# Reading a nanobody interface on dihydroneopterin triphosphate diphosphatase

The target, dihydroneopterin triphosphate diphosphatase: MPKPPKIPQSVLVIIHTPALDVLLLERADHAAFWQSVTGSKDRLDEPLADTAVREVGEETGIMIGGALVPRSALFDWQYSIDYEIYPEFRYRYEAGVLYNTEHWFSLQVPERIDVSLAPREHTAYMWLPYEEAASRCFSSSNADAILQLPRRLAARPIDPQSGQLAGERGQ

The starting nanobody: QVQLQESGGGLVQAGGSLRLSCKASGISLSIGAMTWYRQAPGKERELVALILVTGFRETVDSVKGRFTISRDNVQNTVYLEMNNLKPEDTAVYYCNAFDDRTDVDYWGQGTQVTVSS

Co-folded model of the target and the binder:
Amino acid sequence: MPKPPKIPQSVLVIIHTPALDVLLLERADHAAFWQSVTGSKDRLDEPLADTAVREVGEETGIMIGGALVPRSALFDWQYSIDYEIYPEFRYRYEAGVLYNTEHWFSLQVPERIDVSLAPREHTAYMWLPYEEAASRCFSSSNADAILQLPRRLAARPIDPQSGQLAGERGQ
Amino acid sequence: QVQLQESGGGLVQAGGSLRLSCKASGISLSIGAMTWYRQAPGKERELVALILVTGFRETVDSVKGRFTISRDNVQNTVYLEMNNLKPEDTAVYYCNAFDDRTDVDYWGQGTQVTVSS
Repeated sequence: MPKPPKIPQSVLVIIHTPALDVLLLERADHAAFWQSVTGSKDRLDEPLADTAVREVGEETGIMIGGALVPRSALFDWQYSIDYEIYPEFRYRYEAGVLYNTEHWFSLQVPERIDVSLAPREHTAYMWLPYEEAASRCFSSSNADAILQLPRRLAARPIDPQSGQLAGERGQ
Repeated sequence: QVQLQESGGGLVQAGGSLRLSCKASGISLSIGAMTWYRQAPGKERELVALILVTGFRETVDSVKGRFTISRDNVQNTVYLEMNNLKPEDTAVYYCNAFDDRTDVDYWGQGTQVTVSS
């Protein structure tokens, strides 16, 4: 069966500890290519936060919303980048699609936890301090996002009624 | 149209040096990872070296200390400097560019390196 067209809306999820160790995954299709969790919407109407939860679960086995990693640990940076899809690859998308939009999130986990990989997608994982993790990413936008982690976390809104960190926004 | 063109191969005696070039057109090398692979007769294509946009670079153990990968973003060219060549380095060398936004590999046509004893 031919694959359905790609949806040009994706998420990037920087998974980190409180000490700013960052999780990287090695791509199965390219040895030594390290990245954060990333993936596109499965449906046009899928909320971005749900895409982030699904992709994290599929790629790492981390259950967002469970006792170890509550839903509030997923932080929507409310920030995205656009990049042009090169003309020779626009055939993968519906006609008229020229740009992909990638939306940035972080997920705090309590420590360097073990993950369960999807072996068709990733073959290894490692935890690194965030600056070293950025230097190992094959993608420049992924590296840039990781380097912004301290600034993004310091600017995280606090819920004024509870004093707690703001939760994720829905799509 | 994206094109990668390798050059710089040839016949060299063991202990010699070569510098391979991979010039890209239709794609900027500043947006992706660049990799050199090689394929010897009767063998599978194997990774030799990679360079990331961050400047991080790595070579496989069999060529560590002898081969160096580098990038010139102004000329849109990636190089593989090969020193102290051995007959086991004989292979066709291929340049690869990977575009993470489209999940597409681009491959050059390859350049032959032959190391005589």

The site on the target spans Arg27 and the loop from His30 to Phe33, the stretch from Tyr83 to Arg92, and the segment from Ala134 to Ala143. Numbering runs sequentially along each chain, without an antibody scheme.

All structures and binding effects here are computed, not measured. Each variant is built on, and compared with, the best design so far, called the incumbent.

## 1. Position 102

Q: The nanobody's Thr102, in CDR3, rests against target Phe89 and makes a backbone hydrogen bond to target Arg92. What does p.Thr102Gln do?

A: Computed binding goes up sharply, and this variant becomes the incumbent. Gln102 keeps both contacts, leans on target Tyr86 and hydrogen-bonds to the backbone of target Glu84 and Tyr86. Its longer amide side chain probably reaches backbone groups that threonine cannot. The gain comes despite losses elsewhere, including the salt bridge from binder Asp103 to target Arg27.

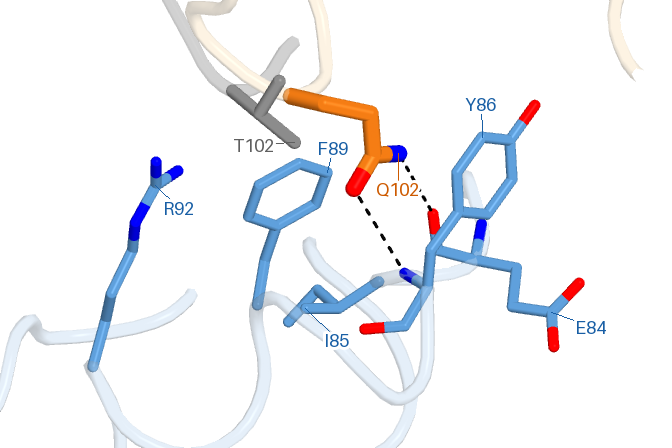
The change p.Thr102Gln near target Glu84, Tyr86, Phe89 and Arg92, with the old side chain gray, the new one orange and target residues blue. Dashes in these pictures mark polar contacts in a single prediction; the text follows the consensus of the predictions, so the two can differ.

## 2. Positions 50, 56 and 103

Q: In CDR2, Leu50 touches target Ala32 and Phe56 lies against target Arg136, while CDR3's Asp103 sits near the like-charged target Asp29. How does p.Leu50Phe + p.Phe56Lys + p.Asp103Arg fare?

A: Computed binding goes down steeply, with no reliable bound arrangement. The new positive charges may be repelled by target Arg136 and Arg27, but the three changes cannot be separated.

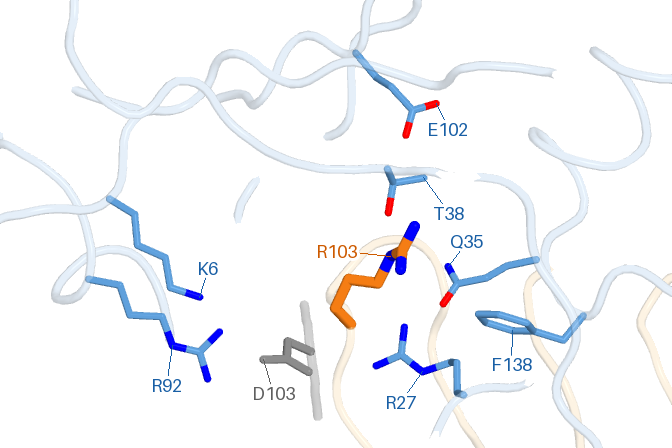
The change p.Asp103Arg, laid onto the incumbent's pose, near target Arg27, Arg92 and Phe138.

## 3. Position 105

Q: Asp105 in CDR3 both touches and hydrogen-bonds to target His30. What follows from p.Asp105Phe?

A: Computed binding goes down. Phe105 still meets the histidine, but its ring cannot replace the hydrogen bond, and binder Phe98 loses contact with His30 too. Binder Tyr37 picks up a bond to that histidine, apparently without making up the loss.

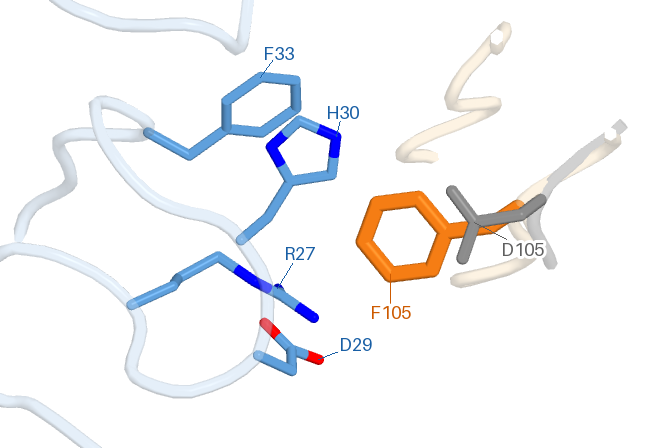
The change p.Asp105Phe beside target Arg27, Asp29, His30 and Phe33.

## 4. Positions 52, 56, 103 and 105

Q: CDR2's Leu52 nestles against target Arg136 and Phe138, and Phe56 also meets Arg136. Asp103 is near target Asp29, and Asp105 bonds to target His30. What about p.Leu52His + p.Phe56Arg + p.Asp103Val + p.Asp105Asn?

A: Computed binding goes down by a wide margin, and the nanobody cannot be placed with confidence. Putting one arginine beside another is a plausible cost, though any of the changes could contribute.

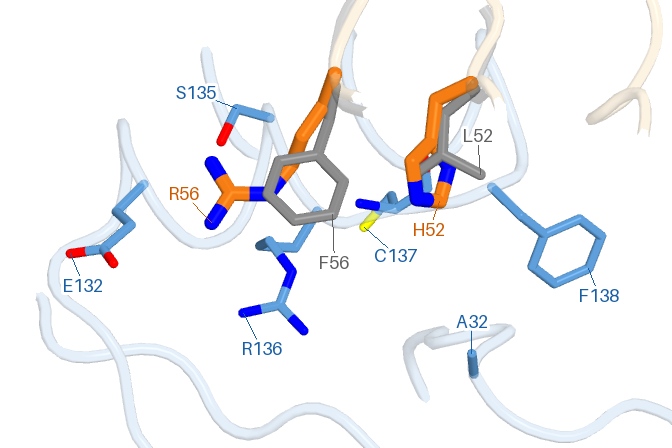
The changes p.Leu52His + p.Phe56Arg, laid onto the incumbent's pose, near target Ser135, Arg136 and Phe138.

## 5. Positions 31, 52 and 100

Q: CDR1's Ile31 grazes target Ser140, Leu52 contacts target Arg136 and Phe138, and CDR3's Asp100 also touches Phe138. Where does p.Ile31Thr + p.Leu52Tyr + p.Asp100Glu lead?

A: Computed binding goes down. Tyr52 adds contact with target Cys137 and a hydrogen bond to the backbone of target Ala32, while Glu100 bonds to target Gln35. Thr31 has no stable partner, and binder Thr54 fits less closely against target Ser135. With so much gained, the contacts do not readily explain the decline.

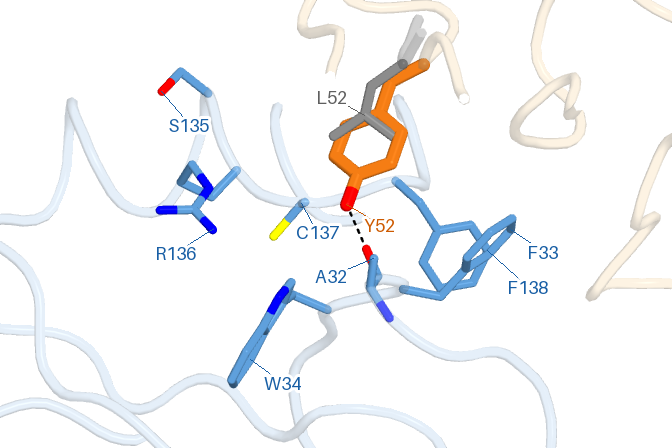
The change p.Leu52Tyr among target Ala32, Arg136, Cys137 and Phe138.

## 6. Positions 31, 52, 98 and 103

Q: CDR3's Phe98 sits among target Arg27, His30, Phe33 and Phe138. Ile31 skims target Ser140, Leu52 meets target Arg136 and Phe138, and Asp103 neighbors target Asp29. What happens with p.Ile31Arg + p.Leu52Ala + p.Phe98Asn + p.Asp103Ser?

A: No dependable complex emerges, and computed binding goes down heavily. Shrinking both 52 and 98 probably strips nonpolar cover from target Phe138, although neither change is tested alone.

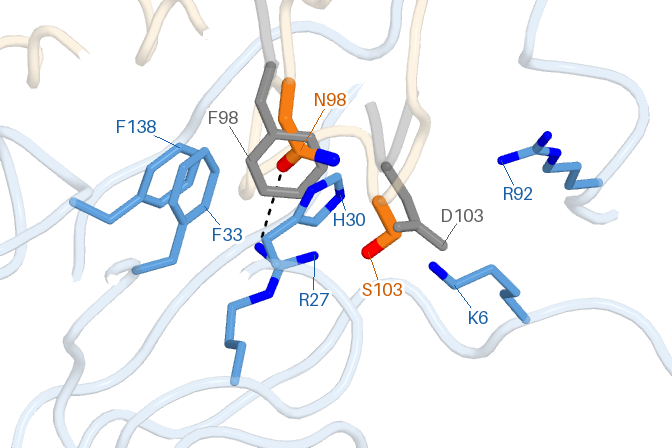
The changes p.Phe98Asn + p.Asp103Ser near target Arg27, His30, Phe33 and Phe138.

## 7. Position 101

Q: Arg101 in CDR3 lies along target Tyr83. What is the effect of p.Arg101Tyr?

A: Computed binding holds about level, so the incumbent stays. Tyr101 keeps the same partner, and binder Asp103 regains its salt bridge to target Arg27. Both side chains offer a flat surface to Tyr83, which suggests the positive charge is dispensable.

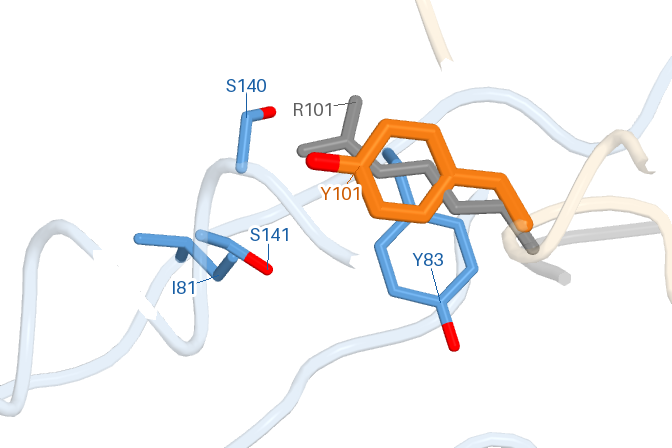
The change p.Arg101Tyr beside target Ile81, Tyr83, Ser140 and Ser141.

## 8. Positions 52, 54 and 100

Q: Leu52 and Asp100 both touch target Phe138, and Leu52 also meets target Arg136. CDR2's Thr54 rests on target Ser135 and bonds to its backbone. How does p.Leu52Pro + p.Thr54Ser + p.Asp100Arg compare?

A: Computed binding goes down a long way. Arg100 forms a salt bridge with target Glu102 and hydrogen bonds to target Ser139 and Ser141. However, Pro52 and Ser54 only brush the target, and the bond to Ser135 disappears. The loosened CDR2 likely costs more than the arginine supplies.

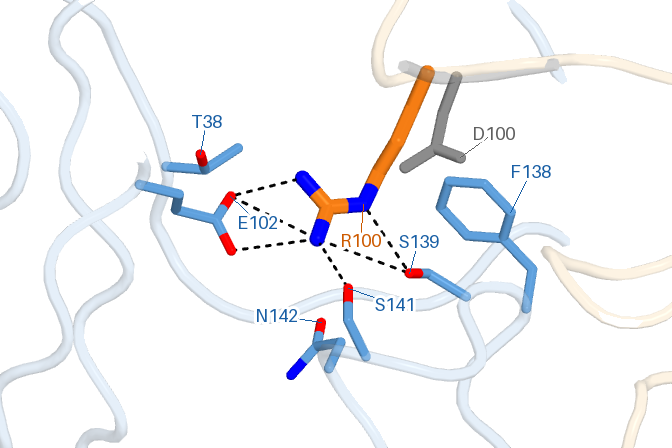
The change p.Asp100Arg near target Glu102, Phe138, Ser139 and Ser141.

## 9. Position 52

Q: Leu52 fits against target Arg136 and Phe138. What does p.Leu52Phe do alone?

A: Computed binding is essentially unchanged, and the incumbent remains. Phe52 keeps both partners and also reaches target Phe33 and Cys137. There seems to be room for a ring, though leucine may already cover the surface that matters.

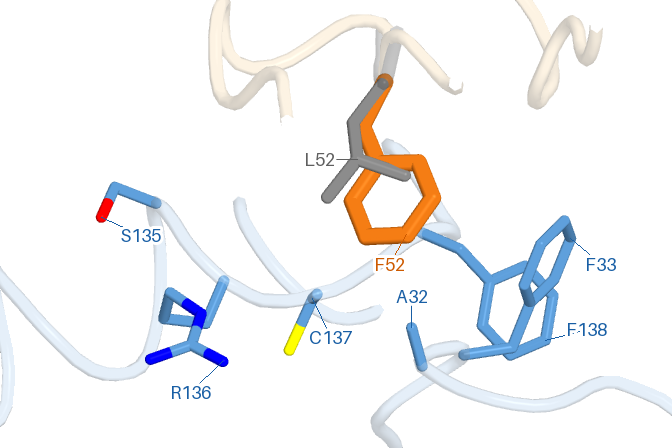
The change p.Leu52Phe among target Phe33, Arg136, Cys137 and Phe138.

## 10. Positions 35, 52, 98 and 106

Q: CDR1's Thr35 touches target Phe33, Leu52 meets target Arg136 and Phe138, and Phe98 contacts both phenylalanines plus target Arg27 and His30. CDR3's Tyr106 brushes target Tyr86 and Phe89. What comes of p.Thr35Val + p.Leu52Ile + p.Phe98Leu + p.Tyr106Arg?

A: Computed binding goes down markedly, leaving the docking uncertain. Three substitutions look mild, but together they may spoil the fit around target Phe33 and Phe138. The added charge at 106 could also matter.

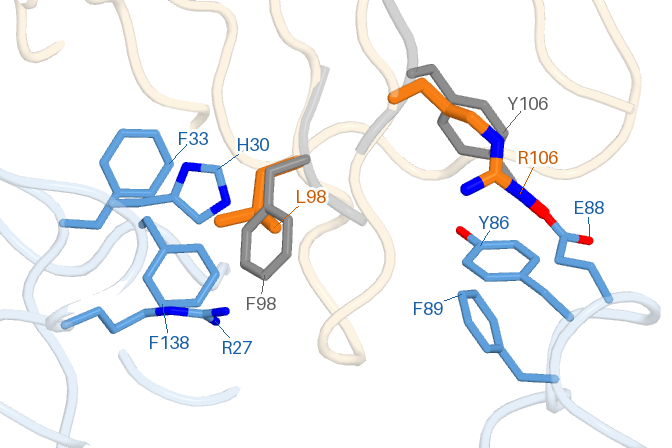
The changes p.Phe98Leu + p.Tyr106Arg near target Phe33, Tyr86, Phe89 and Phe138.

## 11. Positions 56, 98 and 104

Q: Phe56 lies against target Arg136, Phe98 against target Arg27, His30, Phe33 and Phe138, and CDR3's Val104 against target Phe89. What does p.Phe56Tyr + p.Phe98His + p.Val104His bring?

A: Computed binding goes up, and all three changes enter the incumbent. Tyr56 adds a hydrogen bond to Arg136, His98 keeps the two phenylalanines, and His104 stays on Phe89. Binder Asp103 now pairs with target Arg27 and leaves target Asp29 behind, while binder Asp100 bonds to target Ser139. A smaller, more polar ring at 98 may make room for that salt bridge, but the credit belongs to the group.

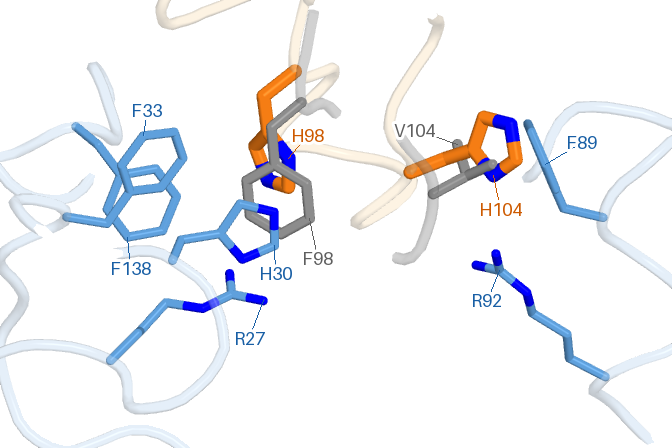
The changes p.Phe98His + p.Val104His near target Arg27, Phe33, Phe89 and Phe138.

## 12. Positions 35, 56, 100 and 102

Q: Thr35 now grazes target Phe33, Tyr56 bonds to target Arg136, Asp100 bonds to target Ser139 and Ser140, and Gln102 holds the backbone of target Glu84 and Tyr86. How does p.Thr35Ile + p.Tyr56Ile + p.Asp100Tyr + p.Gln102Val perform?

A: Computed binding goes down greatly. Ile35 meets Phe33, and Tyr100 reaches target Tyr83 and bonds to Ser140, but Ile56 trades Arg136 for target Ser135. Val102 retains only the contacts threonine had. Given the first variant, losing glutamine's hydrogen bonds is a likely contributor.

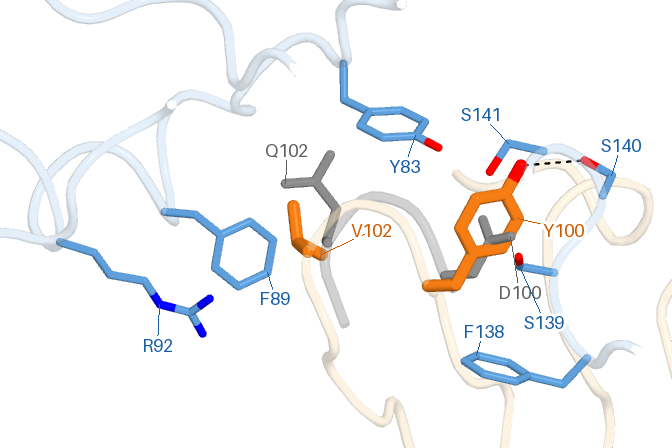
The changes p.Asp100Tyr + p.Gln102Val near target Tyr83, Phe89, Arg92 and Ser140.

## 13. Positions 53, 58 and 100

Q: CDR2's Val53 currently has no stable partner, and Glu58 skims target Ala32 and Arg136. Asp100 touches target Phe138 and bonds to target Ser139 and Ser140. What results from p.Val53Phe + p.Glu58Lys + p.Asp100Ser?

A: Computed binding stays about the same, and nothing is carried forward. Phe53 spreads over target Phe138, Ser139, Ser140 and Ala143, and Lys58 touches Ala32. Ser100 stays against Phe138 and Ser139 without aspartate's hydrogen bonds. These effects may cancel, or each may be small.

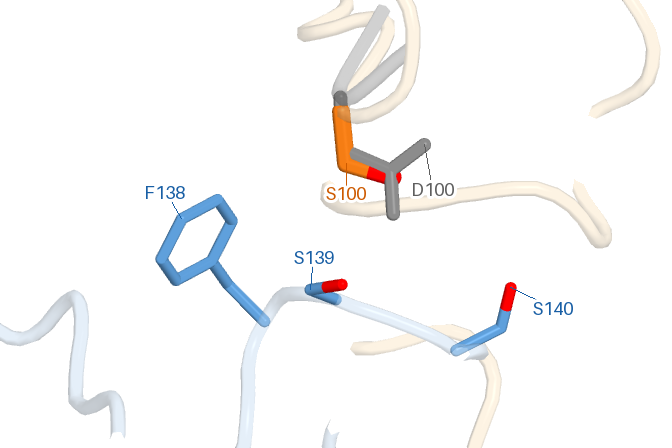
The change p.Asp100Ser beside target Phe138, Ser139 and Ser140.

## 14. Position 53

Q: Val53 makes no lasting contact in the incumbent. What does p.Val53Phe do by itself?

A: Computed binding hardly moves, so valine stays. The ring covers the same target patch as before, while binder Asp100 loses its bond to target Ser139. The comparison suggests that the previous variant's other two changes together have little net effect.

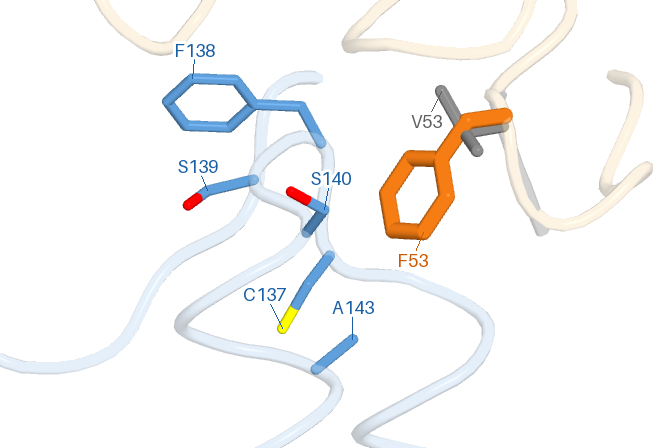
The change p.Val53Phe near target Phe138, Ser139, Ser140 and Ala143.

## 15. Positions 29, 34, 56 and 100

Q: CDR1's Leu29 and Met34 have no regular target partners. Tyr56 bonds to target Arg136, and Asp100 to target Ser139 and Ser140. What about p.Leu29Asp + p.Met34Thr + p.Tyr56Phe + p.Asp100Ser?

A: Computed binding goes up, making this the incumbent. Binder Asp29 just brushes target Tyr86, and Thr34 stays out of the interface. Phe56 and Ser100 remain against the target but give up their hydrogen bonds, which therefore look dispensable. The contacts do not explain the gain, though an effect on CDR1's shape is possible.

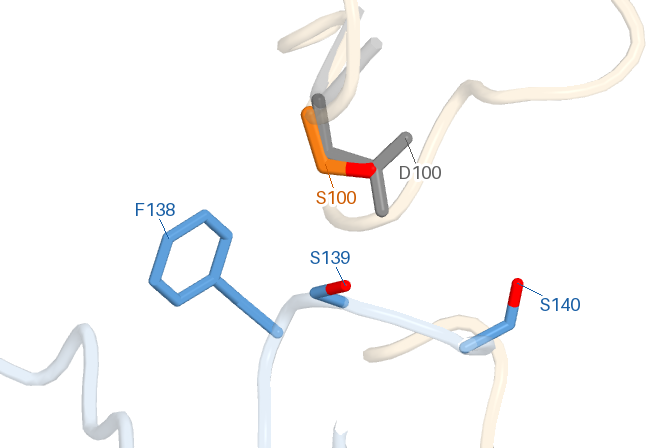
The change p.Asp100Ser next to target Phe138, Ser139 and Ser140.

## 16. Positions 33, 35 and 104

Q: CDR1's Ala33 rests on target Phe33, Thr35 grazes the same ring, and His104 lies against target Phe89. How does p.Ala33Ile + p.Thr35Leu + p.His104Met turn out?

A: Computed binding goes down. Ile33 and Leu35 both press on Phe33, Ile33 also reaches target Phe138, and Met104 keeps Phe89. Binder Leu50 loses target Ala32, so the added bulk may push that target loop away. The change at 104 could share responsibility.

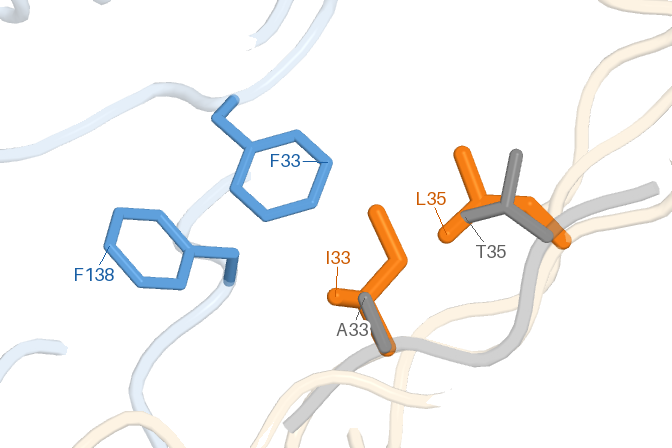
The changes p.Ala33Ile + p.Thr35Leu beside target Phe33 and Phe138.

## What this target wants

The best design overall is variant 15: QVQLQESGGGLVQAGGSLRLSCKASGISDSIGATTWYRQAPGKERELVALILVTGFRETVDSVKGRFTISRDNVQNTVYLEMNNLKPEDTAVYYCNAHDSRQDHDYWGQGTQVTVSS

It carries p.Leu29Asp + p.Met34Thr + p.Phe98His + p.Asp100Ser + p.Thr102Gln + p.Val104His. Its computed binding is far above the start's, and its interface is predicted with confidence.

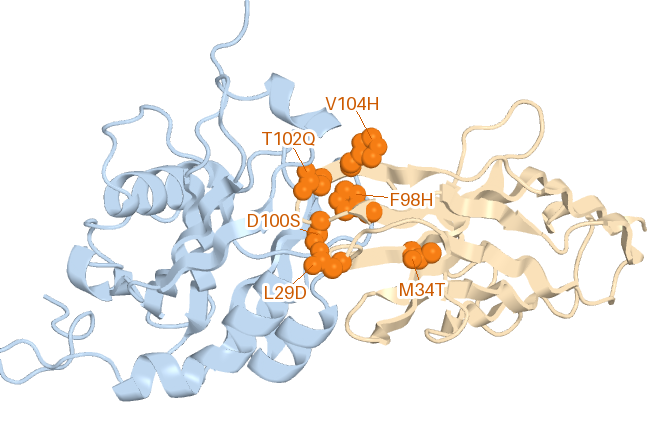
The whole final complex, with the target pale blue, the nanobody pale orange and side chains that differ from the start as orange spheres.

The predictions most clearly favor glutamine at binder position 102, bonding to the backbone of target Glu84 and Tyr86. They also prefer aspartate to phenylalanine at 105, facing target His30. The rest of the favored CDR3 has a ring at 98 against target Phe33 and Phe138, Asp103 paired with target Arg27, and His104 on target Phe89. Serine suffices at 100, and arginine or tyrosine can serve at 101.

In CDR2, the predictions favor leucine or phenylalanine at 52 against target Phe138, an aromatic ring at 56 against target Arg136, and keeping Thr54 bonded to target Ser135.

The cautions come from combined changes and are less certain: avoid positive charge at 56, small residues or proline at 52, removing the ring at 98, and extra bulk at 33 and 35. Added contact alone, as with phenylalanine at 52 or 53, brings no clear predicted gain.